Interviewer: The target is the HRDC domain of exosome complex component 10 homolog from Caenorhabditis elegans.

Target sequence: NTRQDYALTHLFKWRDVVARAEDESPHFVLPNHMMLSLSETLPRDVGGIYACCNPLPYFVKQRTGDILKIIVEARDVKLEK

Starting minibinder: SNETESMLKELRELIERIKNPEARERVLSAFEAFVEDYEENYEALLNLLRKEIKKADPDDQEILIIFHVIIIELNVALQ

Predicted complex (target, then binder):
Amino acid sequence: NTRQDYALTHLFKWRDVVARAEDESPHFVLPNHMMLSLSETLPRDVGGIYACCNPLPYFVKQRTGDILKIIVEARDVKLEK
Amino acid sequence: SNETESMLKELRELIERIKNPEARERVLSAFEAFVEDYEENYEALLNLLRKEIKKADPDDQEILIIFHVIIIELNVALQ
Repeated sequence: NTRQDYALTHLFKWRDVVARAEDESPHFVLPNHMMLSLSETLPRDVGGIYACCNPLPYFVKQRTGDILKIIVEARDVKLEK
Repeated sequence: SNETESMLKELRELIERIKNPEARERVLSAFEAFVEDYEENYEALLNLLRKEIKKADPDDQEILIIFHVIIIELNVALQ
């Protein structure tokens, strides 16, 4: 759905920004399966994010607030009929 | 515009990189329909991409995620 699409695209862009800034591979920052799980689940809090990301990647732990902000924004996306 | 043309070129290149020939053909068909009528075919393309991403092996999945992101960006640019 549109909310899941928003989350996926913004997590993808966030991962790319972090990977470039830290000179790490995108998969080290956030593997695809975790990114997909986050975008499908749209967890409401830090515990939900950690449940989608086990074992917990370093940058997911360090930047959990960024991820939560993206998901909160995704939940706010207006759904069209 | 030059930005829109660049996105379309990148999307076509991504389709060619899909290894699974059946997935490549389904994505190409839906993409060509979207190019013919963006508003009519946008949601059908997104629905197909979501299904293909879940089914794909990791190499094709990477390509399909990038494709999905660019399609959403292109649709915004077409507004």

All structures and binding effects discussed here are predicted rather than measured.

Suppose we introduce Q79N, at a binder loop residue with no steady target contact. What happens to binding?

Designer: Predicted binding stays put. N79 makes no lasting contact either, which probably explains it. The starting design remains our reference, the best so far, on which each mutant is built.

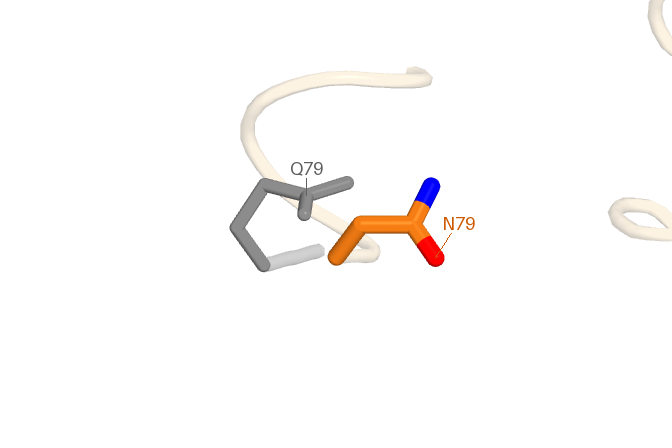
Q79N, with the old side chain gray and the new one orange; target residues, blue in other close-ups, are too distant to appear. Throughout, dashed lines are the polar contacts of just the one model drawn; some don't hold up in repeat predictions, and the text doesn't count them.

Interviewer: In binder helix 4, E62 hydrogen-bonds to target N32. Does E62Q improve recognition?

Designer: No, modelled recognition is essentially unaffected, and the reference stands. Glutamine keeps that hydrogen bond, which apparently needs no negative charge.

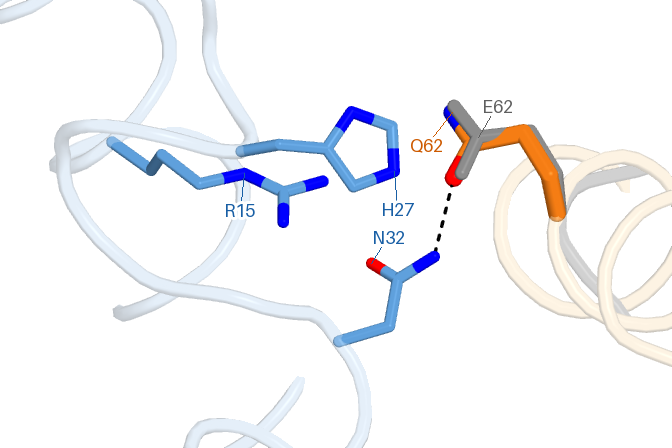
E62Q with target R15, H27 and N32.

Interviewer: H68, also in helix 4, hydrogen-bonds to target D5. Could you check whether H68M gives the target a stronger partner?

Designer: Yes, a stronger predicted partner. Methionine trades that bond for packing against target L8, and binder K54 gains a salt bridge to target E40. A nonpolar side chain probably suits the neighbouring leucine better. H68M joins the reference.

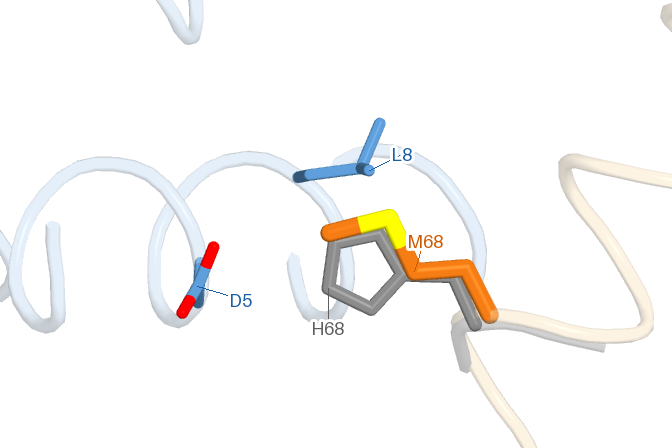
H68M with target D5 and L8.

Interviewer: Binder E36, in helix 2, has no steady contact. In helix 4, V69 rests against target T9 and F12, and I72 against D5 and T9. What is your verdict on E36D+V69A+I72F?

Designer: Very unfavourable; computed binding drops sharply. F72 still meets target D5 and T9, but A69 loses F12. The binder shifts, and its I53 and I65 lose packing. The altered side-chain sizes may unseat the helix, though no swap is isolated.

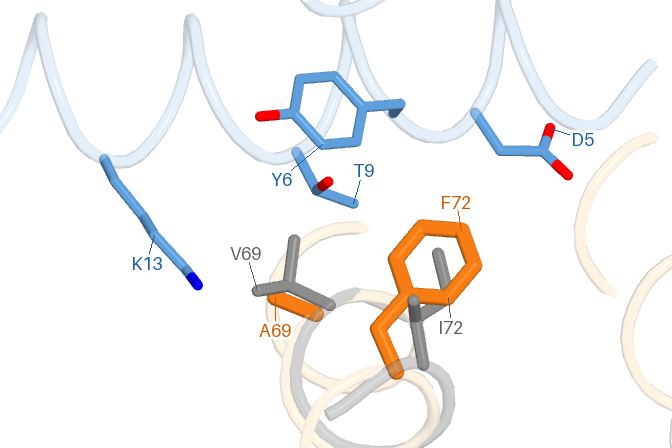
I72F and V69A with target D5, Y6, T9 and K13, the old binder overlaid on the new pose.

Interviewer: Binder N2, in helix 1, has no stable target contact. What happens with N2P?

Designer: Expected binding holds level. Proline does not engage the target either, and is probably tolerated because it sits at the start of a helix.

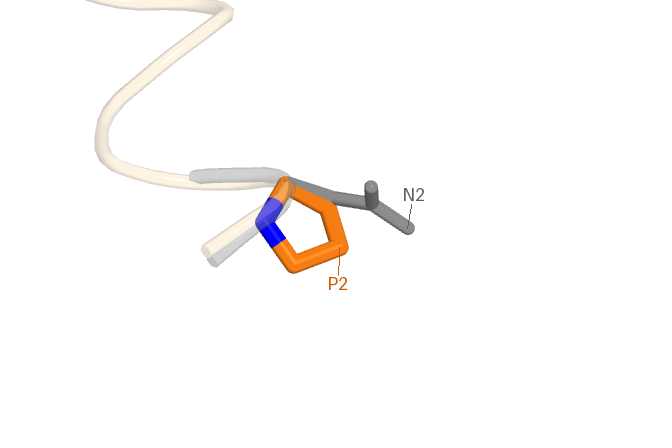
N2P, with no target residue near enough to show.

Interviewer: Binder M68 lies against target L8. Does M68F improve recognition?

Designer: No, predicted recognition is about the same, so methionine stays. Phenylalanine touches target L8 and D5, while the bridge from binder K54 to target E40 disappears. Either nonpolar side chain seems to serve.

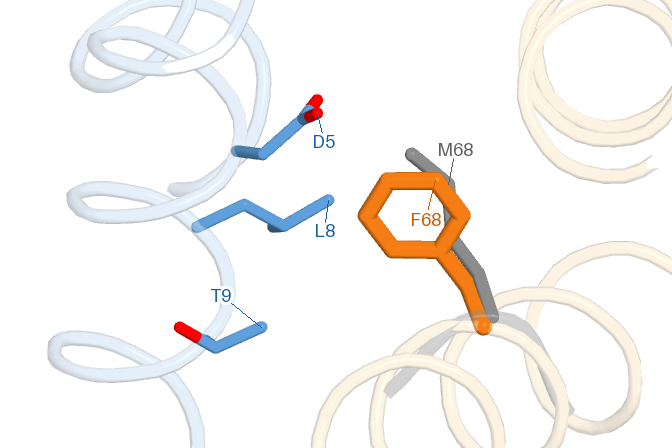
M68F with target D5, L8 and T9.

Interviewer: R50, in binder helix 3, forms a salt bridge with target D5. Does R50S make a stronger partner?

Designer: No, a weaker one in the model. Serine holds no steady contact, and binder K54 also loses its bridge. Arginine's reach and positive charge probably matter opposite the aspartate.

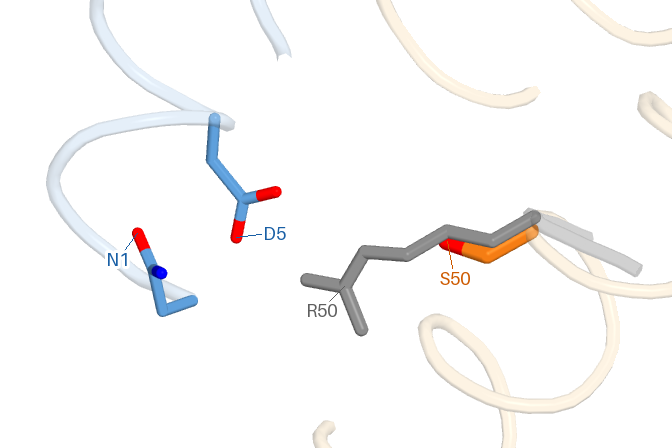
R50S with target N1 and D5.

Interviewer: How would you judge R50T+M68Y+E73Y? Binder R50 pairs with target D5, M68 touches L8, and E73, in helix 4, both packs and forms a salt bridge with K13.

Designer: Strongly unfavourable; predicted binding falls far. The binder cannot be placed reliably, so its new contacts are unknown. Removing both salt bridges may contribute, but the swaps cannot be separated.

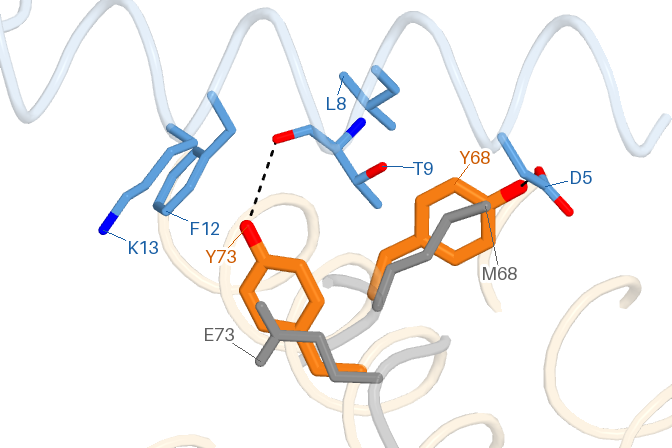
E73Y and M68Y with target D5, L8, T9, F12 and K13.

Interviewer: The binder's loop residue K19 and its own E40, in helix 3, lack steady contacts, while I66, in helix 4, leans on target F12. What does K19Q+E40K+I66H do?

Designer: Computed binding hardly moves. H66 still meets target F12, and the other two remain unengaged. Binder E62 gains a salt bridge to target R15 while K54 loses its own, so gains and losses may cancel. The reference still carries only H68M.

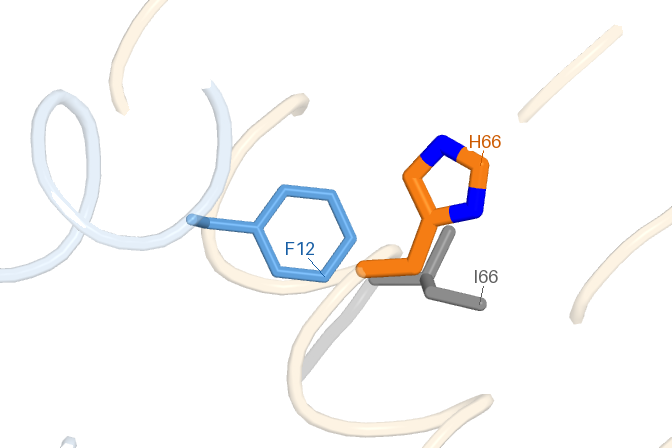
I66H with target F12.

Interviewer: Binder V69 sits against target T9 and F12. Does V69G improve recognition?

Designer: No, predicted recognition worsens. Glycine only grazes T9 and loses F12, and binder I65 leaves target N32 and M35. Removing the side chain probably leaves a gap, and glycine may also loosen the helix.

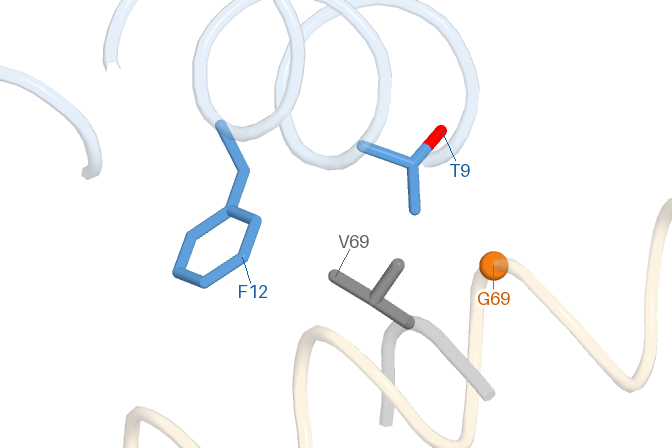
V69G with target T9 and F12.

Interviewer: Binder L11, in helix 1, has no steady contact, while V69 and I72 together cover target D5, T9 and F12. Is L11A+V69A+I72F a stronger partner?

Designer: No, a far weaker one by prediction. The binder shifts, leaving A69 on target T9 alone and F72 on Y6. Two similar results cast suspicion on V69A+I72F in this reference, although L11A might also disturb the fold.

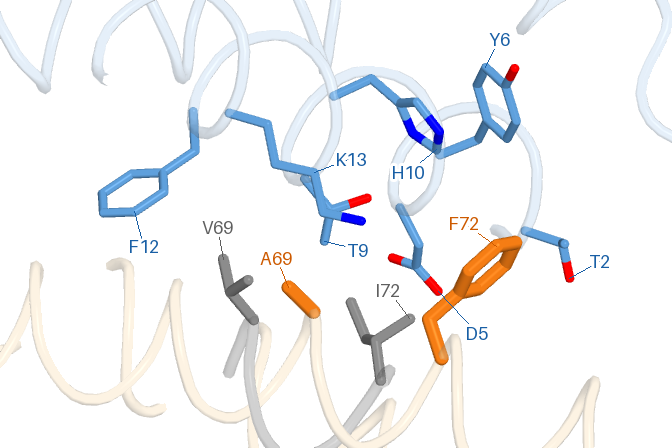
I72F and V69A with target T2, D5, Y6, T9, H10, F12 and K13.

Interviewer: K54, in binder helix 3, forms a salt bridge with target E40. Your verdict on K54H?

Designer: Favourable; modelled binding goes up. Histidine hydrogen-bonds to the same glutamate. A shorter, less flexible side chain may be easier to hold in place, though the contacts alone do not explain the gain. The reference becomes K54H+H68M.

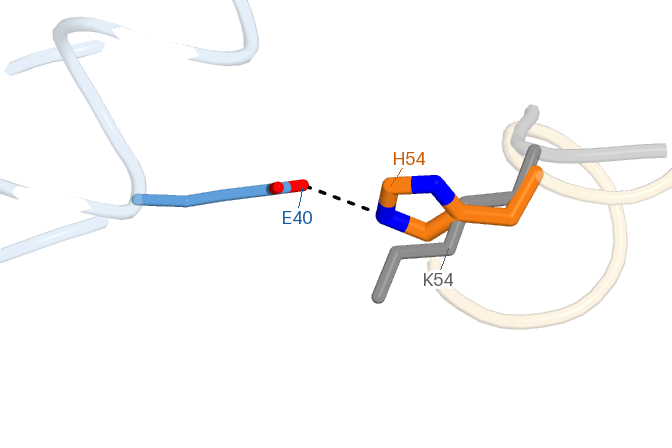
K54H with target E40.

Interviewer: Binder E73 lies along target K13 and pairs with its charge. What happens with E73T?

Designer: Predicted binding stays level, and E73 is retained. Threonine merely brushes K13, suggesting that this salt bridge contributes little.

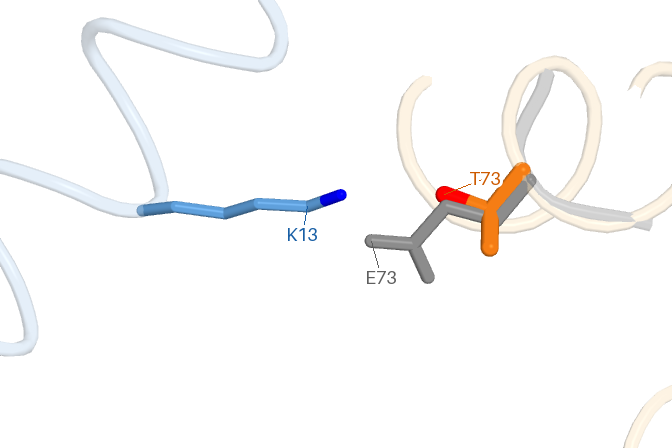
E73T with target K13.

Interviewer: Binder H54 bonds to target E40, I72 touches D5 and T9, and E73 pairs with K13. Does H54I+I72Y+E73Y improve recognition?

Designer: No, computed recognition is much worse. I54 scarcely reaches target E40, Y72 lies on T9 and H10, and Y73 on T9. Binder M68 slips off target L8. The lost hydrogen bond and crowding by the tyrosines could both contribute.

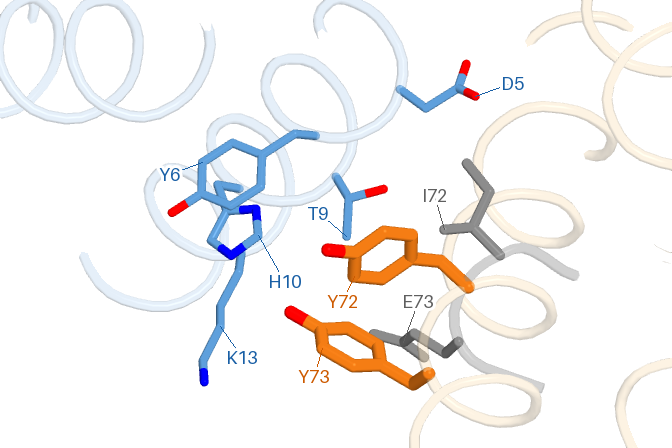
I72Y and E73Y with target D5, Y6, T9, H10 and K13.

Interviewer: Would H54N+I66T+I72Y give a stronger partner? The old residues contact target E40, F12, and D5 with T9, respectively.

Designer: No, a weaker one is predicted. T66 keeps target F12 and Y72 covers D5, Y6 and T9, but N54 hardly meets E40. Losing that hydrogen bond is again a plausible cause, though this mutant shares I72Y with the previous one too.

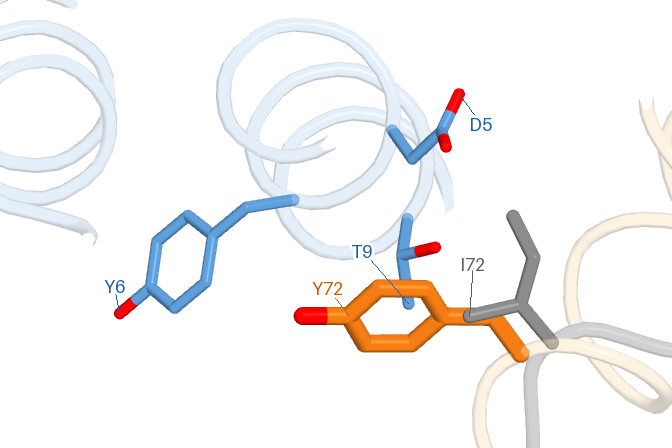
I72Y with target D5, Y6 and T9.

Interviewer: Binder M68 touches target L8, V69 touches T9 and F12, and I72 touches D5 and T9. What verdict does M68F+V69A+I72F get?

Designer: Favourable; predicted binding rises, and all three swaps enter the reference. F68 covers target D5 and L8, A69 keeps T9 and F12, and F72 spans D5, Y6 and T9. Binder Q61 gains a hydrogen bond to target N32, and E62 a salt bridge to R15, though some packing on target L36 goes.

M68F alone is neutral earlier, and both other mutants with V69A+I72F fare badly, so the three side chains may fit as a set. However, this mutant also has H54 and lacks E36D and L11A, which could matter.

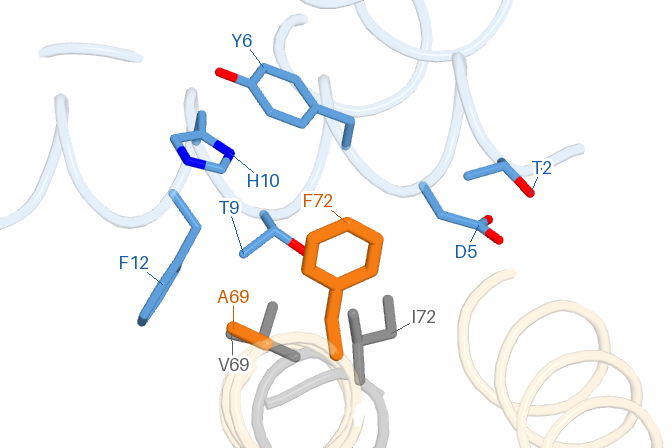
I72F and V69A with target T2, D5, Y6, T9, H10 and F12.

Interviewer: Binder N2 has no steady contact, L46 in helix 3 grazes target D5, and H54 bonds to target E40. What happens with N2P+L46M+H54R?

Designer: Expected binding stays put, as does the reference. P2 remains unengaged, M46 settles against target D5, and R54 forms a salt bridge with E40. Binder I65 loses target N32 and A69 loses F12, perhaps offsetting any gain.

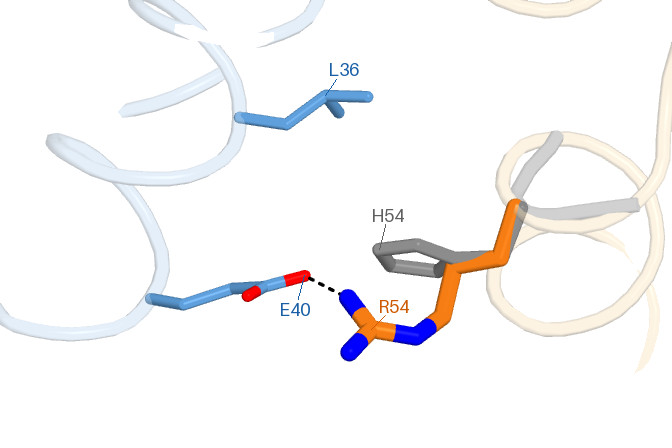
H54R with target L36 and E40.

Interviewer: Which design is best overall?

Designer: The one carrying K54H+H68F+V69A+I72F. It is predicted to bind far better than the start, with a confidently modelled interface.

Final sequence: SNETESMLKELRELIERIKNPEARERVLSAFEAFVEDYEENYEALLNLLRKEIHKADPDDQEILIIFFAIIFELNVALQ

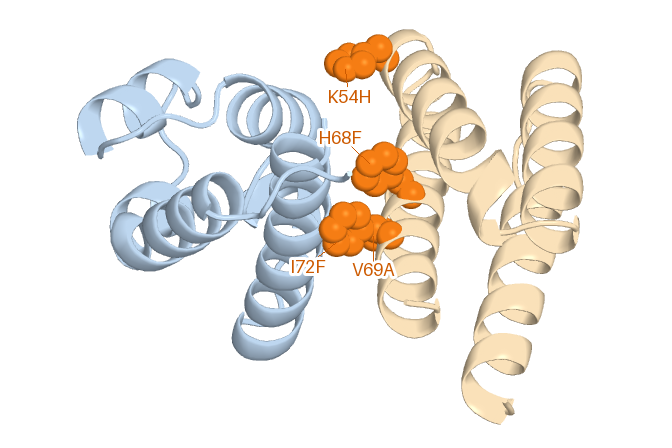
The final complex, with the target pale blue, the binder pale orange and side chains that differ from the start as orange spheres.

Interviewer: What does this target want from a binder?

Designer: The predictions favour a largely nonpolar face on binder helix 4. F68, A69 and F72 cover target D5, Y6, L8, T9 and F12, while I65 and I66 also meet F12. Position 68 suits methionine or phenylalanine, and 66 appears to tolerate histidine. From helix 3, I53 adds packing against target L36.

Around that face, they favour polar partners: arginine at binder 50 for target D5, histidine or possibly arginine at 54 for target E40, and Q61 and E62 for target N32 and R15. The charge at binder 73 seems dispensable.

They argue against serine at 50, glycine at 69, and combinations that drop the bond from 54 while placing tyrosine at 72. Alanine at 69 with phenylalanine at 72 is favoured only in designs that also carry F68, so those neighbours are best chosen together.